Client: The target is hydrogenase maturation factor HypA from unclassified Candidatus Margulisiibacteriota: MLINESTVMHEMSIAQNIMDLCLEEGKKAKAEKIIKINIRIGRLTGIVSDSLTFCFDIMKEGTIADNAEMMIITNPVRLRCKKCETEYVVDDLPWMCANCDSLRYSIISGNEFYIESIELE

The starting antibody Fv, with VH and VL each numbered sequentially, is: VH: QVQLVESGPALVKPTQTLTLTCSFSGFSLSKKYLMFSWIRQPPGKALEWLALIALRNSKRYSSSLKTRLTISKDTSKSQVVLTMTNMDPVDTATYYCARVLFDADDGSWALDLWGRGTLVTVSS VL: QPVLTQPPSASGTPGQRVTISCSGSSSNIGAVGVSWYQQVPGTAPKLLIYGNNNRASGVPDRFSGSKSATSASLAISGLQSEDEADYYCAASDRSSWFSVVFGGGTKLTVL

Structure prediction before any mutation:
Amino acid sequence: MLINESTVMHEMSIAQNIMDLCLEEGKKAKAEKIIKINIRIGRLTGIVSDSLTFCFDIMKEGTIADNAEMMIITNPVRLRCKKCETEYVVDDLPWMCANCDSLRYSIISGNEFYIESIELE
Amino acid sequence: QVQLVESGPALVKPTQTLTLTCSFSGFSLSKKYLMFSWIRQPPGKALEWLALIALRNSKRYSSSLKTRLTISKDTSKSQVVLTMTNMDPVDTATYYCARVLFDADDGSWALDLWGRGTLVTVSS
Amino acid sequence: QPVLTQPPSASGTPGQRVTISCSGSSSNIGAVGVSWYQQVPGTAPKLLIYGNNNRASGVPDRFSGSKSATSASLAISGLQSEDEADYYCAASDRSSWFSVVFGGGTKLTVL
């Protein structure tokens, strides 16, 4: 229940946090406009890109981000096999090692969420 | 006086396109989270949501009716417009326009103001 | 199966407390929350409760809302004859914010 225990982390709250961060960076750089916001989201976060984009679109009006384009890239789930140490990417369950078919793993990536870059003008 | 008024009533033949206009008045359009929605209710049946439009032109449609619906706005005329293609007798209903009010502080929202509704009848 | 399930009817006598349930899922009620609408026959719906438990302006204190991870409840205490109406829950879904679904409605009869 990692994501659902934090109902305040739903896409509306996430969009507001992104907006606040982008506007603060724009102020620091004395930018007139924010052009593009590049976001990386891990598949295990459960963040829904369509909902996030909709929330951002309604929030950006009247700010320096008014015409900004939000670009979202979803990062895959990457695992390390506990049996043979092979690193592999998975899509759907069951998550099995690509080399030895073990079901024992540790998670390398897939839980991350961050702003990769902001393009200013 | 804050209000929403749907056009009509209307009588439409099967296969024709329905166009409904919602005229709104008495509130500021400068509120940036303001959205409008269309809902219908067949006689004696439950409410069915159709579409939503935000003032920034972001739109949502009922998944089952998406291919038949278009929502648009004309802020210069204080109007929201719904178009529904290929009308059928099962589409006979009261159609409502509603305002969506969003509270940015807690993320809550609802259909807080409804028009009186307009009857659309599709002949057999 | 409807996305939001309400009992088709409910009843009570004046002065009693009645509850109306709305069963959904974690992606709608659990993630987004619920609003409640009252419709007196022959009239447009009106907002009662938004954000799960907030009363709309002019709604008496005897109306209250609550929710759990997959369901919501509207409670009416001190039931009055004018409370006889249809009651609808509505929610959005986390997969598509501001897409709306209504429950099937509950006809409340005051005996």

Consultant: Every structure and outcome here is a computed prediction, and nothing is measured.

Client: What do VH K32L and Y33W do in CDR-H1?

Consultant: The mutant ranks lower than the start, which remains the working design. VH Y33 originally rests on target I58 and M59, while VH K32 only grazes that area. Tryptophan may be too bulky there, but the mutant has no reliable placement to show it.

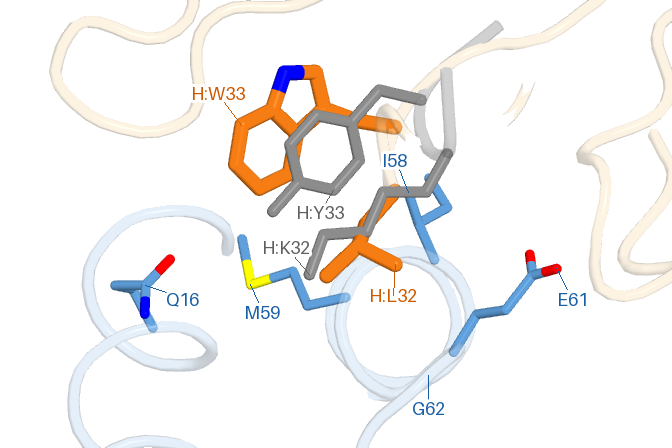
VH Y33W and K32L near target I58, M59 and E61, with old side chains gray, new ones orange and target residues blue. Here and below, any dashes link polar atoms that lie close in one sampled model; some don't hold up in repeat predictions, and the text doesn't count them.

Client: How about VH R60Q with VL S95N and W97V?

Consultant: They are predicted to be harmful. VH R60 in CDR-H2 forms a salt bridge with target D50, which neutral glutamine cannot keep. That may matter, but both CDR-L3 positions also contact target S51, and the new binding geometry is uncertain.

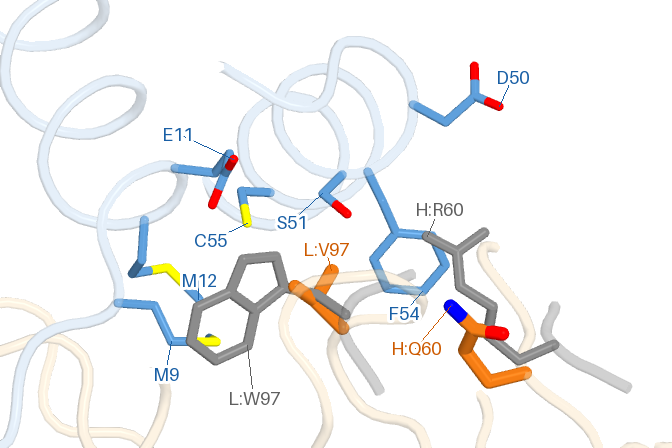
VL W97V and VH R60Q beside target D50, S51 and F54.

Client: And VH S58R with R60Q?

Consultant: The modelled interaction gets weaker. Both original residues lie against target F54, and the mutant cannot be placed confidently. Suspicion again falls on losing the bridge to target D50, though R60Q is not isolated.

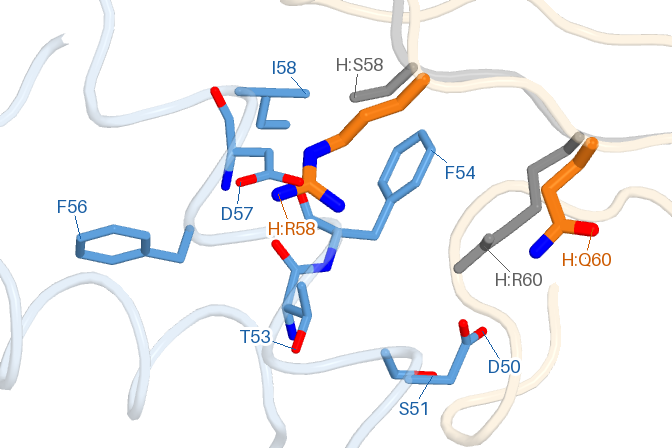
VH S58R and R60Q, laid onto the earlier pose, near target D50, F54 and D57.

Client: What about VL S95F and W97V in CDR-L3?

Consultant: This mutant ranks higher and becomes the working design. VL F95 trades serine's backbone hydrogen bond to target S51 for packing against target V48. VL V97 keeps its own backbone bond to S51 and meets target M9 and F54 instead of E11 and C55. Better hydrophobic matching plausibly explains the pair's gain.

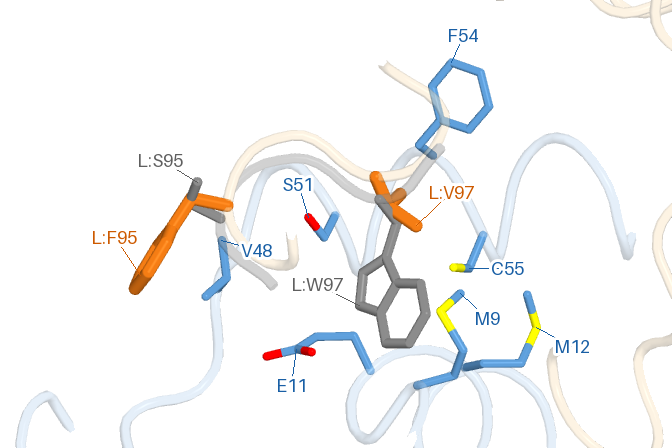
VL W97V and S95F with target M9, V48, S51 and F54.

Client: How do VH Y33F and A104Y fare with VL F98M?

Consultant: They rank lower. VH F33 retains target I58 and M59, and VH Y104 in CDR-H3 gains a hydrogen bond to target Q16. However, VL F98 spans target M12, F54 and I58, whereas methionine reaches only F54. Losing that broad aromatic coverage may outweigh the new bond.

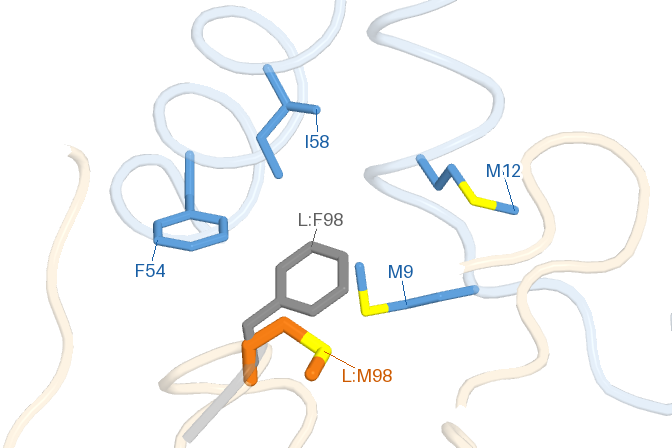
VL F98M among target M12, F54 and I58.

Client: What happens with VH S58H and VL R94H?

Consultant: The modelled interaction gets much weaker, with no dependable pose. In the working design, VL R94 makes a salt bridge to target E11 and a hydrogen bond to the target G46 backbone. Histidine, shorter and mostly neutral, probably cannot do both, although the VH mutation beside target F54 may contribute.

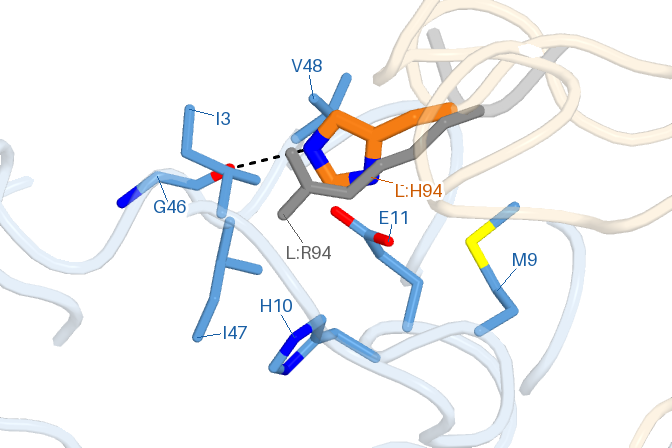
VL R94H near target E11, G46 and V48.

Client: And VH Y33V and F102I with VL R94Y?

Consultant: That combination is predicted to be very harmful. It removes the charge facing target E11 and two aromatic rings, VH Y33 on target I58 and M59 and VH F102 on target M12 and I58. Any of these losses could matter, and the mutant's contacts are unresolved.

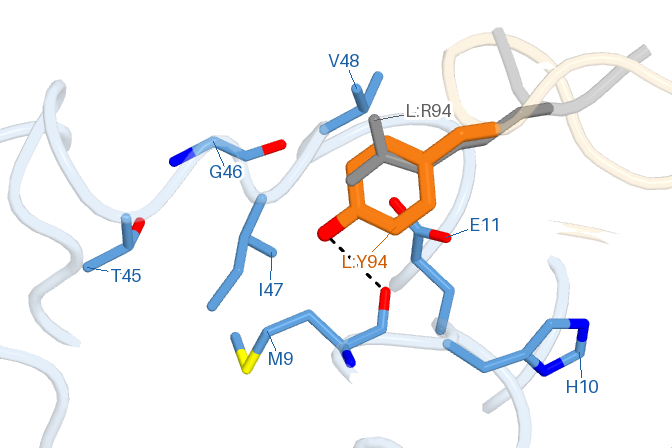
VL R94Y beside target E11, G46 and V48.

Client: What of VH R56Y and K59F in CDR-H2?

Consultant: The mutant ranks far lower and has no trustworthy placement. VH R56 holds target D66 through a salt bridge and a bond to its backbone, while VH K59 merely brushes target F54. Replacing the arginine beside an acidic patch seems the likelier cost.

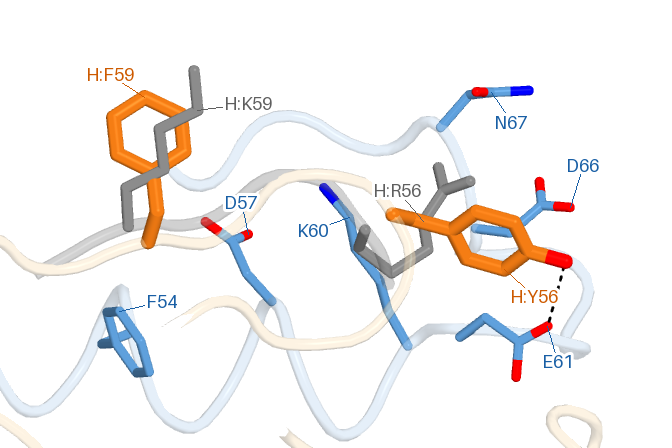
VH R56Y and K59F with target F54, E61 and D66.

Client: Suppose VH R56T comes with VL G30A?

Consultant: The pair is predicted to be harmless, ranking about level, and is not carried forward. VH T56 gives up target D66 but bonds to the target D57 backbone and touches I58. VL A30 in CDR-L1 hardly reaches the target. The pose shifts, and VL R94 loses its bridge to target E11 while CDR-L3 gains target T7 and V8. New contacts can apparently offset those bridges.

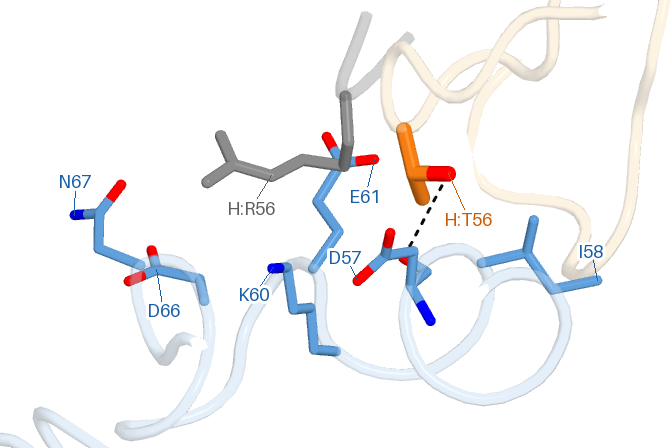
VH R56T near target D57, I58, E61 and D66.

Client: What do VH Y33F, S58R and A104Q do together?

Consultant: The modelled interaction gets stronger, making this the working design. VH R58 stays against target F54 and adds a salt bridge to target D57, while VH Q104 gains a backbone hydrogen bond with target Q16. In the shifted pose, VH F33 loses steady contact, but VH A54 and L55 reach target F54 and I58, respectively. The new charge pair is an appealing explanation, though no mutation earns the credit alone.

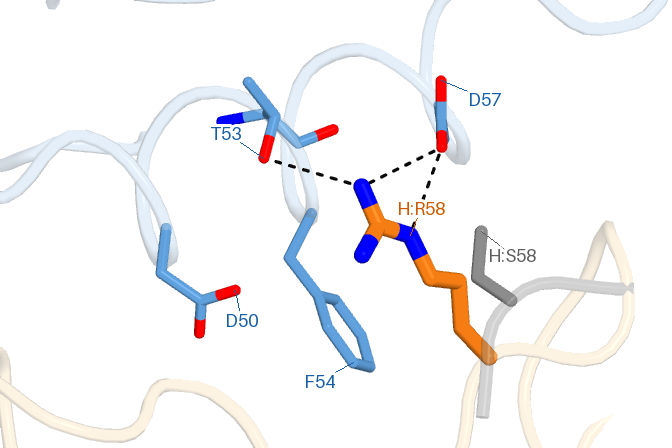
VH S58R beside target F54 and D57.

Client: How about VH M35F and L55S with VL F95D?

Consultant: This ranks far lower. VH F35 in CDR-H1 keeps the contact with target I58, but VH S55 loses target E61 as the pose moves. VL D95 no longer covers target V48 and brings a negative charge near target D50. Swapping two hydrophobic side chains for small polar ones probably costs useful packing.

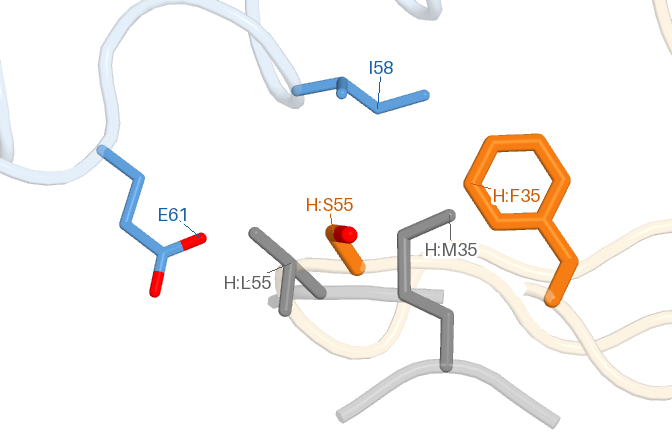
VH L55S and M35F with target I58 and E61.

Client: And VH L55S with VL A31V?

Consultant: The predicted harm is large. VH L55 leans on target I58 and E61, which serine scarcely reaches, and VH R56 loses a salt bridge to E61. VL V31 in CDR-L1 gains target V8. Leucine's bulk looks valuable, but the valine could share the blame.

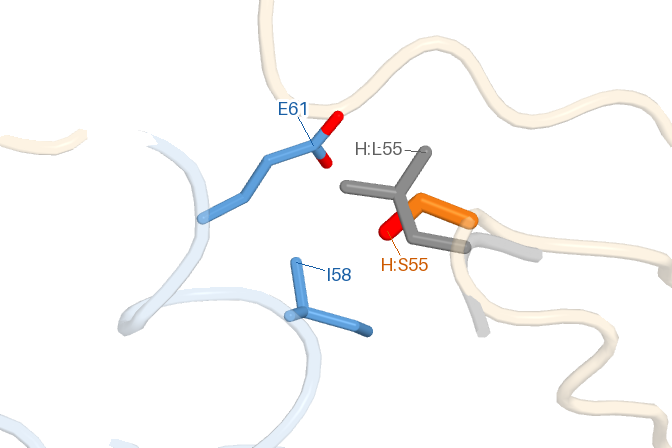
VH L55S near target I58 and E61.

Client: What if VL A31V comes with VH L101K?

Consultant: The modelled interaction becomes far weaker. VH position 101 in CDR-H3 has no lasting target contact either way, and VL position 31 goes from skimming target H10 to skimming V8. These contacts do not explain the drop, though the pose shifts and VH M35 and L55 leave target I58.

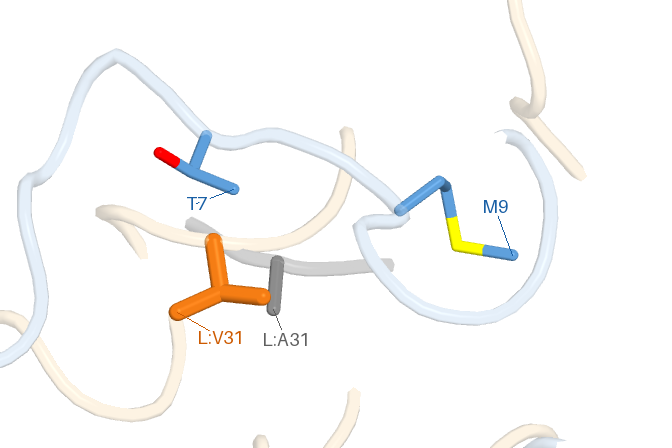
VL A31V near target T7 and M9.

Client: What about VH M35F and F36V with VL V32Y?

Consultant: The ranking is essentially unchanged, so the working design stays. VL Y32 turns a faint contact into packing on target H10 and M12 and a hydrogen bond to E11. VH F35 still meets target I58, and VH position 36 stays out of contact. VH L55 and F102 lose target I58, perhaps cancelling the gains.

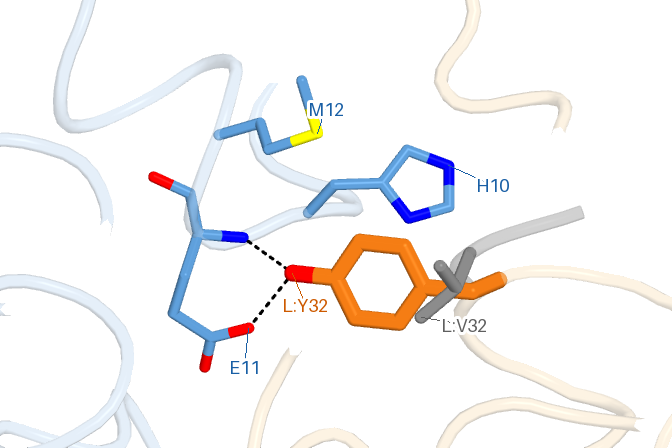
VL V32Y with target H10, E11 and M12.

Client: And VH M35F and R56K with VL F95E?

Consultant: They are predicted to be strongly harmful. VH R56 bridges target E61 and D66, yet lysine holds no steady contact in the shifted pose, suggesting that charge alone is insufficient. VL E95 also largely loses target V48, while VH F35 keeps target I58.

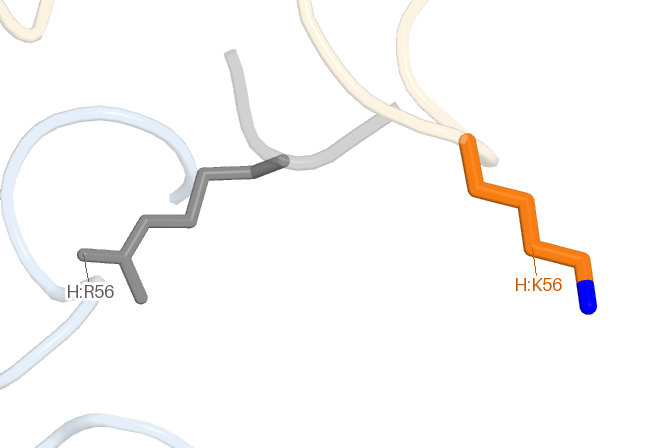
VH R56K, with the old binder laid onto the new pose and no target residue close enough to draw.

Client: What do VH K31Y and VL V32E do?

Consultant: They are predicted to be helpful and join the working design. VH Y31 in CDR-H1 loses lysine's contact with target E61, and VL E32, like valine, only grazes target H10, so neither explains the gain directly. It may come from neighbours, as VH K32 now meets target E61 and VH F33 meets target I58 and E61.

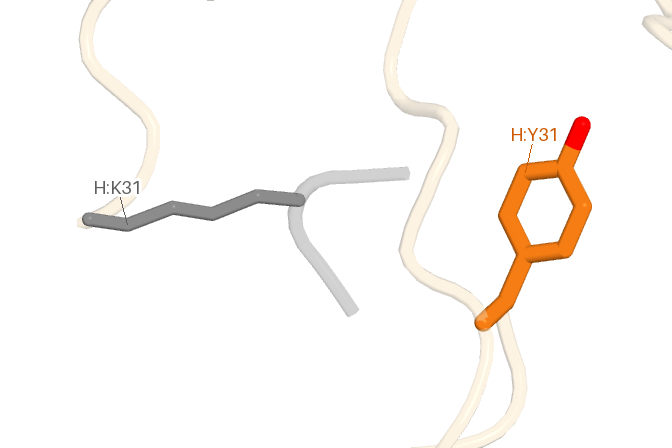
VH K31Y, with the old binder laid onto the new pose and no target residue within drawing range.

Client: Which design is best overall?

Consultant: The one carrying VH K31Y, Y33F, S58R and A104Q with VL V32E, S95F and W97V. It ranks far higher than the start, with moderate confidence in its predicted interface. Its sequence is: VH: QVQLVESGPALVKPTQTLTLTCSFSGFSLSYKFLMFSWIRQPPGKALEWLALIALRNRKRYSSSLKTRLTISKDTSKSQVVLTMTNMDPVDTATYYCARVLFDQDDGSWALDLWGRGTLVTVSS VL: QPVLTQPPSASGTPGQRVTISCSGSSSNIGAEGVSWYQQVPGTAPKLLIYGNNNRASGVPDRFSGSKSATSASLAISGLQSEDEADYYCAASDRFSVFSVVFGGGTKLTVL

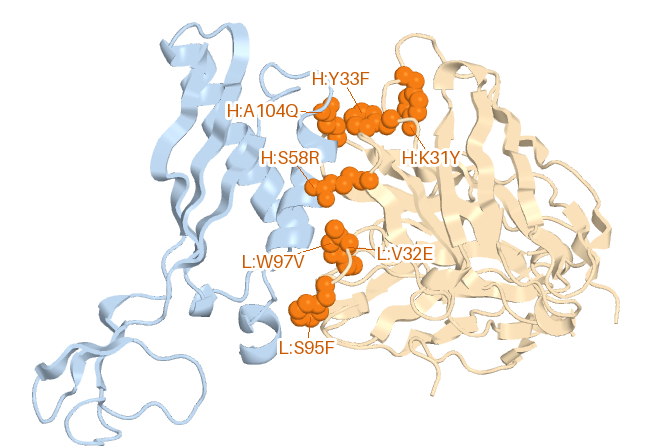
The final complex, with the target pale blue, the binder pale orange and mutated side chains as orange spheres.

Client: What does this target want from a binder?

Consultant: The predictions favor hydrophobic cover over target M12, V48, F54 and I58. That comes from aromatic rings at VL 95 and 98 and VH 33 and 102, leucine at VH 55 and compact valine at VL 97. Around this patch they favor arginines facing acids: VH R56 with target E61 and D66, VH R58 with target D57, VH R60 with target D50, and VL R94 with target E11.

They disfavor acids at VL 95, serine at VH 55, methionine at VL 98, valine at VL 31, and replacing those arginines without compensating contacts. Since every mutant combines mutations, each single-position preference remains an inference.